# A minibinder against a TetR family regulator from Sandaracinus amylolyticus

The starting design was a 73-residue helical minibinder that laid its first two helices across a largely helical surface of the target, a TetR family transcriptional regulator from Sandaracinus amylolyticus.

Target sequence: MVEMLEASRDALVATATRAVDREPLQGAPSYSRDDLAQMVDGFLHVLRERADARSDDAYEFYIDTVIPGLVAQGSSPESIVHGTVAWCARVMVLATRGLPHPDDTVELDWLAAFFAGYVRDIANSAFRAARK

Starting binder sequence: MEEPLERFLRRFFRKAGMDEEVKYEIAKYLVETLKEEVEITEEDKEFIERILADFFGDSPRGEERAEEVMREL

Co-folded model of the target and the binder:
Amino acid sequence: MVEMLEASRDALVATATRAVDREPLQGAPSYSRDDLAQMVDGFLHVLRERADARSDDAYEFYIDTVIPGLVAQGSSPESIVHGTVAWCARVMVLATRGLPHPDDTVELDWLAAFFAGYVRDIANSAFRAARK
Amino acid sequence: MEEPLERFLRRFFRKAGMDEEVKYEIAKYLVETLKEEVEITEEDKEFIERILADFFGDSPRGEERAEEVMREL
């Protein structure tokens, strides 16, 4: 699964670009295509670390540092959650329909479980940060 | 919708340690996004309604919130 998503990096960047063009995050800076590509690369790095069971460091940094930073910059937790949910759903659709050679039962189930925790952890972090 | 997406929805809504207003916003945005990406049949609506009923099940306003989300479909 992660290898297939890595191979589809350009499709992921296009997906992120369309999402930002359609519904920009409130209070967030304007993101260039290069900024979105770096965010996709960071997402793929988190996936790789979790899939290889090497480390949770990148995941925890994103939840505990990046998300509160977005709130501190003025992004609403609702906008952060909205963008995260939309991203996860679109990646699941892409993975289900478009990726070559999917092991669709095991790997898609893993990705679904990862996204469920990802949205929960981001939502809790964003709303906690906003209460400060 | 495709079976892997149904499994995703089931897992996504199974357990959430978050406020009821956060749960409502998550459900609303997920349904909105799926509607953009997937053709939703009447059978899919019945499936989603069951998922949302479980997701909001203990909430004092759970049925009302599930109905509000279902209106997007």

Binder helix 1 rested Leu5, Phe8 and Phe12 on a patch that included target Met92, Val93, Ala112 and Val119. Helix 2 set Ile26, Tyr29 and Leu30 around target Val85, and its Glu36 and Glu37 formed salt bridges with target Arg90.

All structures were computed, and the effect of each substitution was judged from predictions rather than measured. Each step was compared with the baseline, the best design up to that point.

## The polar rim and the connecting loop

The first step, E37Q, removed the charge from a glutamate that lay against target Arg90 and paired with it. The modelled interface was essentially unchanged, and the baseline stood. Gln37 kept the packing without the salt bridge, suggesting that this ion pair contributed little.

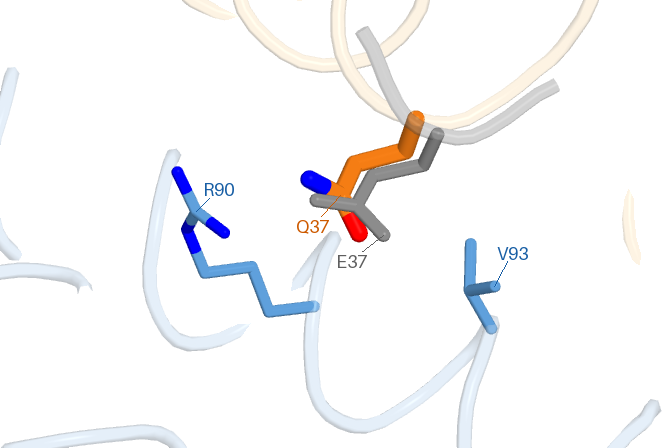
E37Q beside target Arg90 and Val93, with the old side chain in gray, the new one in orange and target residues in blue. Each close-up shows one of several predicted models, with close polar atoms joined by dashes; only those that persist from model to model count as bonds in the text.

Next came P4Y, R7I, D19E and E36Q together. Binder Pro4 had touched target Thr96 and Leu108, while the other three had formed salt bridges: Arg7 with Asp109, Asp19 with Arg131, and Glu36 with Arg22 and Arg90. The modelled interface deteriorated sharply, and the set was discarded. No reliable pose remained to show which substitution was responsible.

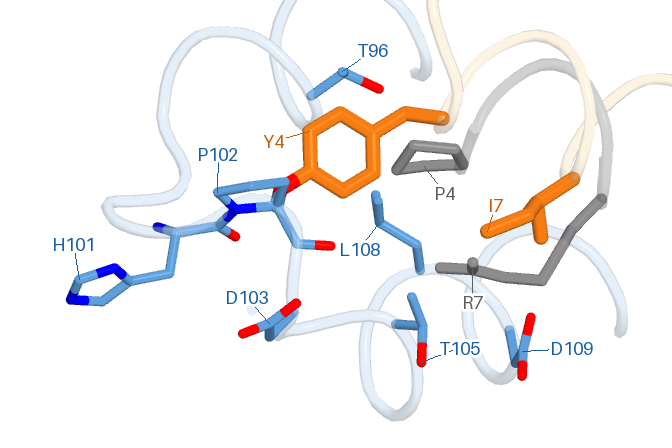
P4Y and R7I near target Thr96, Leu108 and Asp109.

A16L enlarged an alanine in the loop between the helices, which had no stable contact with the target. The modelled interface improved, making this the new baseline. Leu16 reached target Ala116, probably covering nonpolar surface that alanine was too short to bury.

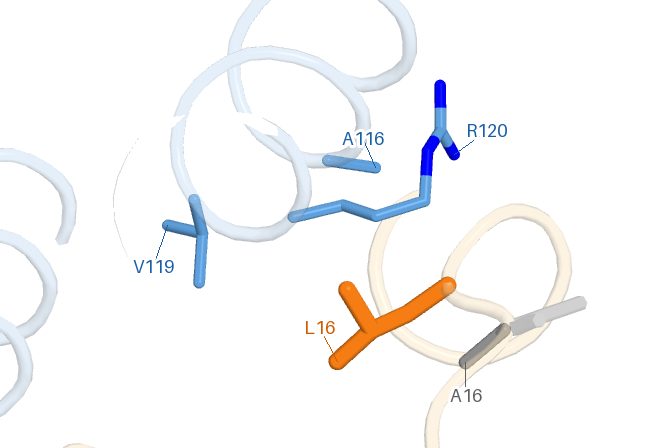
A16L near target Ala116, Val119 and Arg120, with the old binder superposed on the new pose.

## Helix 1 and its neighbours

One step combined L5A, I26V, Y29D and E37Q. Binder Leu5 had contacted target Val93 and Thr96; Ile26, Val85 and Val119; Tyr29, Val81, His82 and Val85; and Glu37, Arg90, Val93 and Arg97. A large deterioration of the modelled interface ruled the variant out. Its pose was uncertain, but lost hydrophobic bulk was a plausible cause, since E37Q alone had been tolerated earlier.

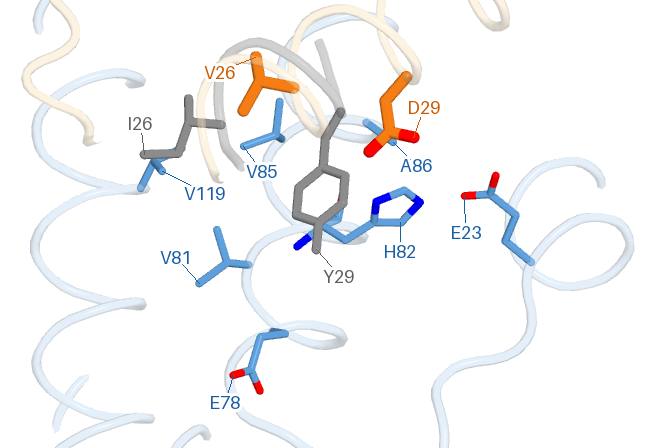
Y29D and I26V among target Val81, His82, Val85 and Val119.

P4L replaced the proline lying on target Thr96. The modelled interface deteriorated, so proline stayed. Leu4 touched both Thr96 and Leu108, so the contacts did not explain the result; proline's rigid ring may have suited the start of the helix.

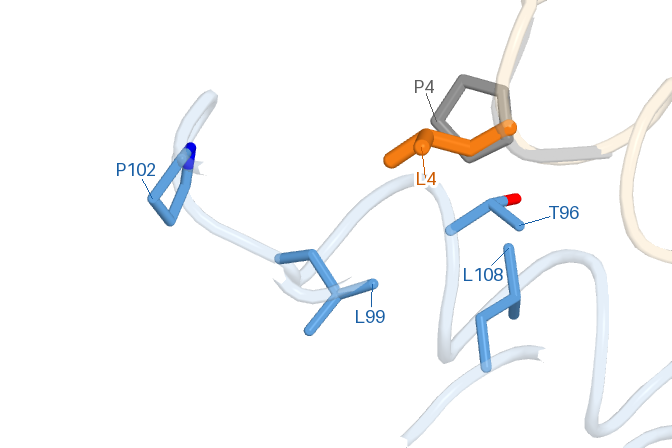
P4L near target Thr96, Pro102 and Leu108.

With L5T, a small polar residue took the place of the leucine against target Val93 and Thr96. Here the modelled interface deteriorated greatly, and the substitution was dropped. The binder could not be placed with confidence, perhaps because threonine was too short and polar for this patch.

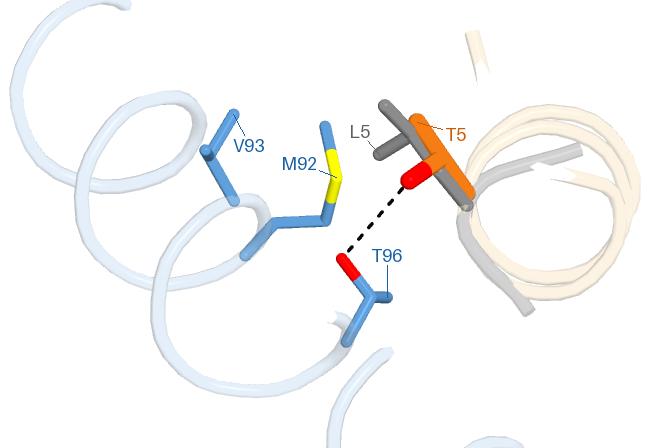
L5T beside target Met92, Val93 and Thr96.

R7K kept the positive charge of an arginine that touched target Thr105 and paired with Asp109. The modelled interface deteriorated, and the baseline was retained. No dependable pose emerged, but charge alone appeared insufficient, and side-chain shape or hydrogen-bond geometry may have mattered.

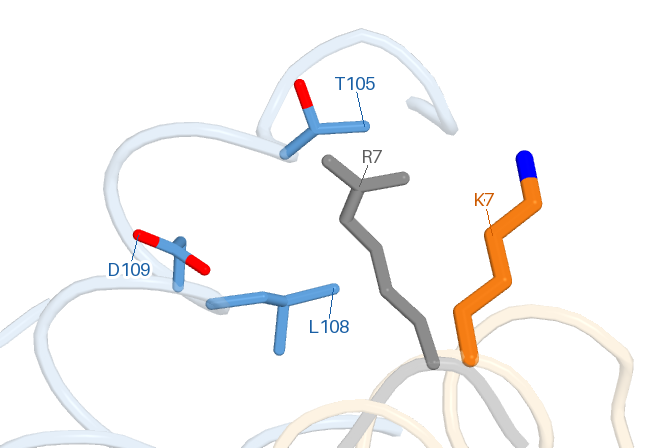
R7K facing target Thr105, Leu108 and Asp109.

R11V shortened another arginine, which lay on target Asp109 and Ala112 and formed a salt bridge with the former. The modelled interface improved markedly, and valine entered the baseline. Val11 touched the same residues without the ion pair, while binder Glu3 and Leu5 gained contacts with target Arg97, and Leu9 with Met92. A compact nonpolar group probably sat more easily over Ala112 than a long charged one.

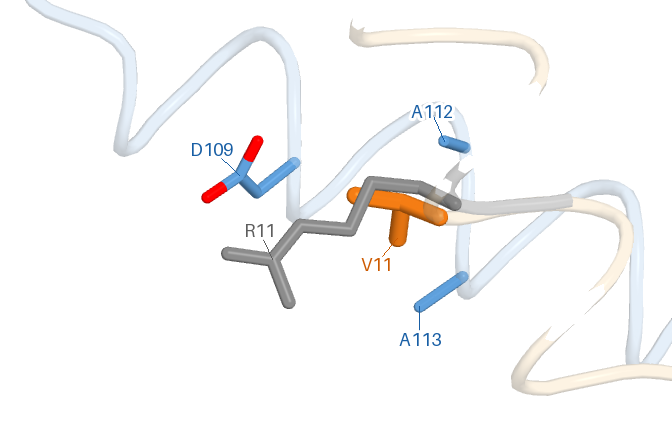
R11V over target Asp109, Ala112 and Ala113.

P4L, F8A, V11R and M18D were then applied together. Binder Pro4 had contacted target Thr96 and His101; Val11, Asp109 and Ala112; and Met18, Arg120. Phe8 had filled the space among target Met92, Thr96, Leu108, Leu111, Ala112 and Phe115. The modelled interface deteriorated severely, and none was kept. Ala8 touched only Leu108, and Asp18 had no stable partner. The emptied pocket probably hurt, although the set also included two exchanges already found unfavourable.

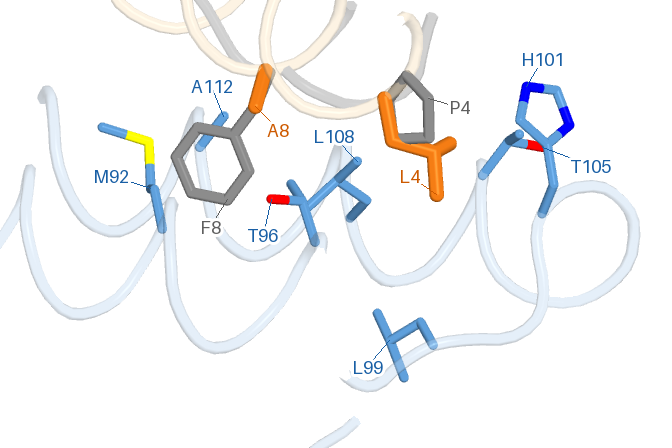
F8A and P4L near target Met92, Thr96, Leu108 and Ala112.

L5N put an amide in place of the leucine, now against target Met92 and Arg97. The result was a steep deterioration of the modelled interface, and leucine remained. Asn5 touched only Thr96, and binder Glu3 lost its salt bridge to target Arg97. As with threonine, a short polar group seemed a poor substitute for hydrophobic packing.

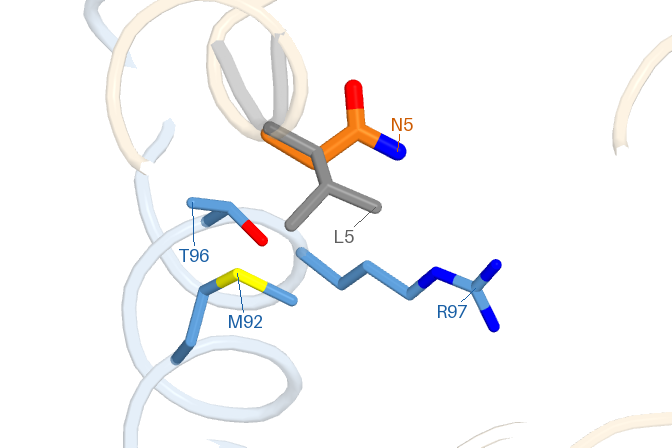
L5N beside target Met92, Thr96 and Arg97.

The following step joined L5G, L16Q, E36S and F47Y. Binder Leu5 had contacted target Met92 and Arg97; Leu16, Ala116, Val119 and Arg120; and Glu36, Arg22 and Arg90. Phe47 had only grazed target Arg97. The modelled interface deteriorated heavily, and the set was rejected. There was no trustworthy pose; losing both leucines was a likely cause, though not an isolated one.

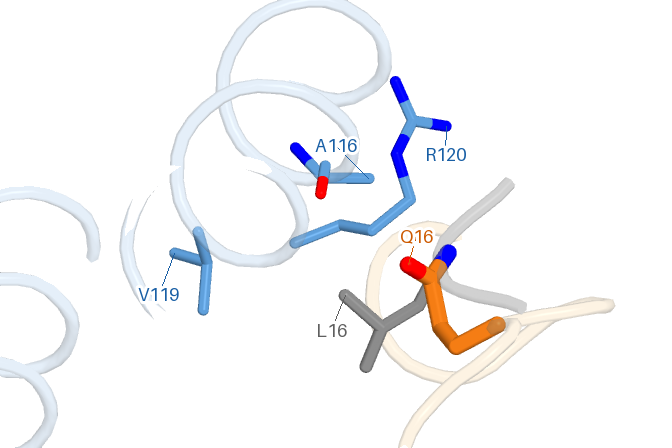
L16Q near target Ala116, Val119 and Arg120.

## Helix 2 and the central hydrophobic surface

E36D shortened the glutamate that bridged target Arg22 and Arg90 close to the like-charged Glu23. The modelled interface held about level, leaving the baseline in place. Asp36 lost its salt bridges and stayed near Glu23, which suggested that these ion pairs were also dispensable.

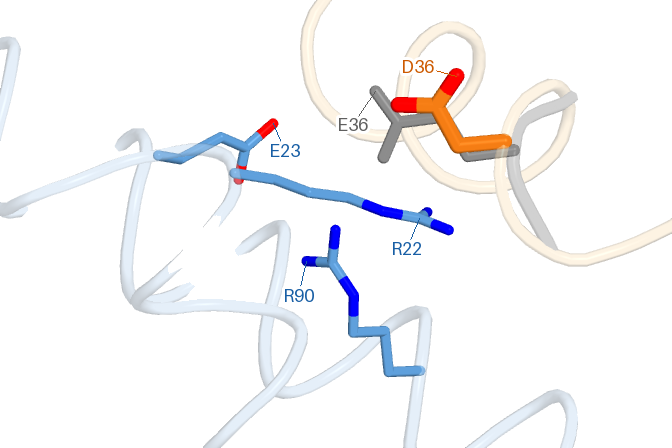
E36D among target Arg22, Glu23 and Arg90.

L30R introduced a charge where leucine had lightly brushed target Val85, Ala89 and Met92. The modelled interface deteriorated drastically, so arginine was not adopted. The pose became uncertain, plausibly because this nonpolar surface offered no partner for a buried charge.

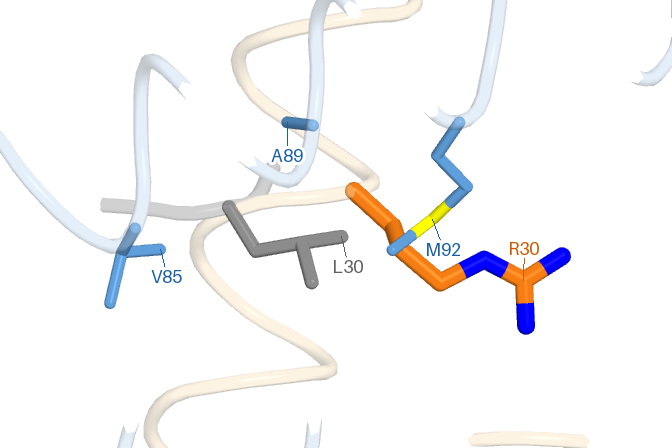
L30R near target Val85, Ala89 and Met92, with the variant superposed on the earlier design's pose.

F8I exchanged the aromatic ring among target Met92, Thr96, Leu108, Leu111, Ala112 and Phe115 for a branched aliphatic group. An improvement in the modelled interface made this the baseline. Ile8 gave up Leu108 and Phe115 but kept the rest, and binder Leu5 shifted from target Met92 to Val93. Isoleucine may have filled the pocket with less crowding.

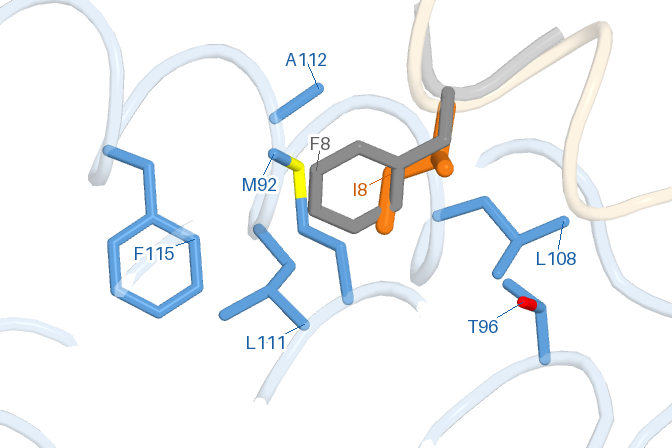
F8I in the pocket lined by target Met92, Thr96, Leu111 and Ala112.

## Contacts along both helices

P4L was tried on this baseline, where the proline touched target Thr96 and His101. The modelled interface deteriorated strongly, and proline was again retained. Leu4 contacted Thr96 and Leu108, while binder Glu3, Leu5 and Asp44 all lost hold of target Arg97. Leucine may have displaced this end of the helix.

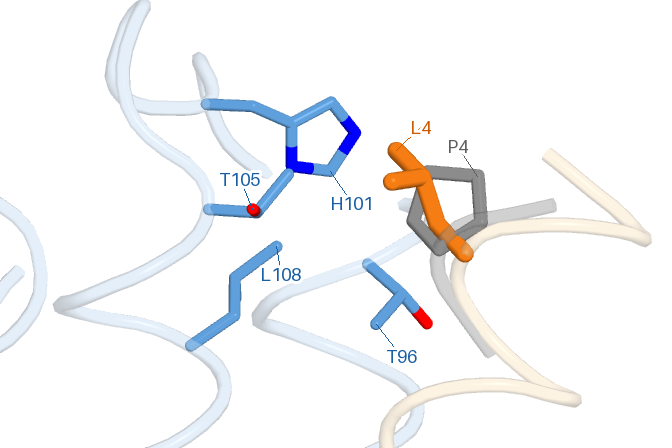
P4L near target Thr96, His101 and Leu108.

L30Q placed a neutral amide at the position that skimmed target Val85, Ala89 and Met92. The modelled interface deteriorated by a wide margin, and the variant was set aside. As with arginine, no reliable pose was found, suggesting that even uncharged polarity was unwelcome here.

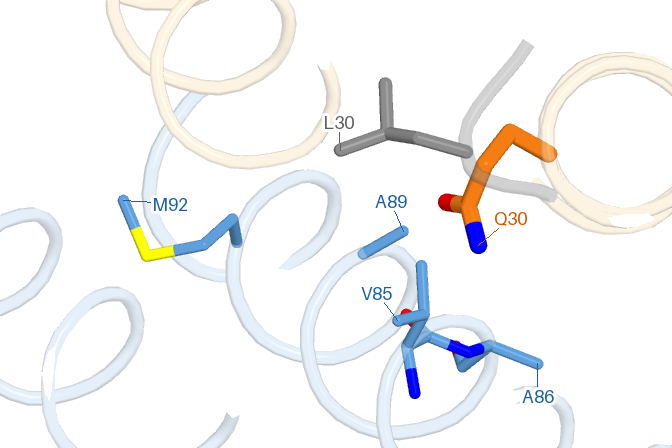
L30Q facing target Val85, Ala89 and Met92.

R7H, E20L, E25L and L30F were made together. Binder Arg7 had touched target Leu108 and paired with Asp109, neither glutamate had a stable contact, and Leu30 had only brushed its neighbours. The modelled interface improved, and all four were carried forward. Phe30 packed against target Val85, Ala89 and Met92, while His7 lay on Thr105 and Leu108 and hydrogen-bonded to Asp109. Leu25 grazed target Glu78 and Phe127, and Leu20 had no lasting contact. Fuller packing at position 30 and a well-placed histidine were plausible contributors, but neither was tested alone.

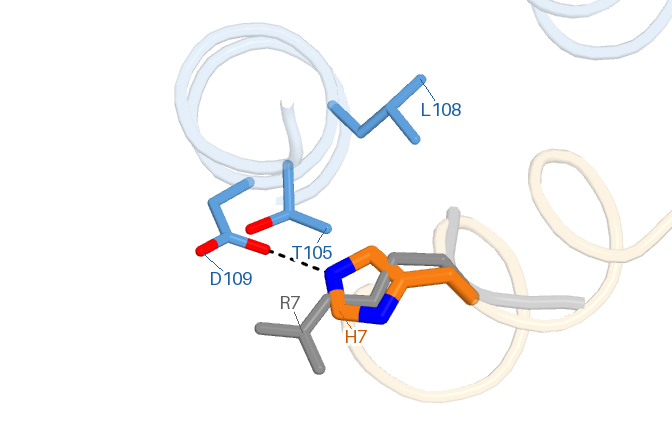
R7H beside target Thr105, Leu108 and Asp109.

## The resulting complex

That variant was the best overall, carrying R7H, F8I, R11V, A16L, E20L, E25L and L30F. Its modelled interface was confidently placed and greatly improved over the start.

Final binder sequence: MEEPLEHILRVFFRKLGMDLEVKYLIAKYFVETLKEEVEITEEDKEFIERILADFFGDSPRGEERAEEVMREL

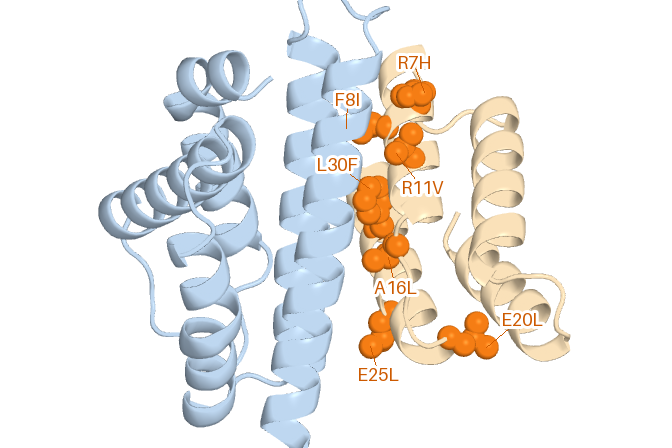
The final complex, with the target in pale blue, the binder in pale orange and side chains that differ from the start as orange spheres.

## What the target surface favoured

The predictions favoured a continuous hydrophobic face on the binder: Leu5 by target Val93, a medium branched residue at position 8 by Met92 and Leu111, compact Val11 over Ala112, and Leu16 on Ala116. Position 30 favoured a nonpolar side chain over target Val85, Ala89 and Met92, with phenylalanine in the best design. Binder Phe12, Ile26 and Tyr29 completed this face, though none was varied alone.

At the edge, proline was preferred to leucine at position 4, and position 7 accommodated arginine or histidine facing target Asp109. The salt bridges from binder positions 36 and 37 could each be lost at little predicted cost. The substitutions to avoid were polar ones at positions 5 and 30, lysine at 7, a return to arginine at 11 and, less certainly, a very small side chain at 8.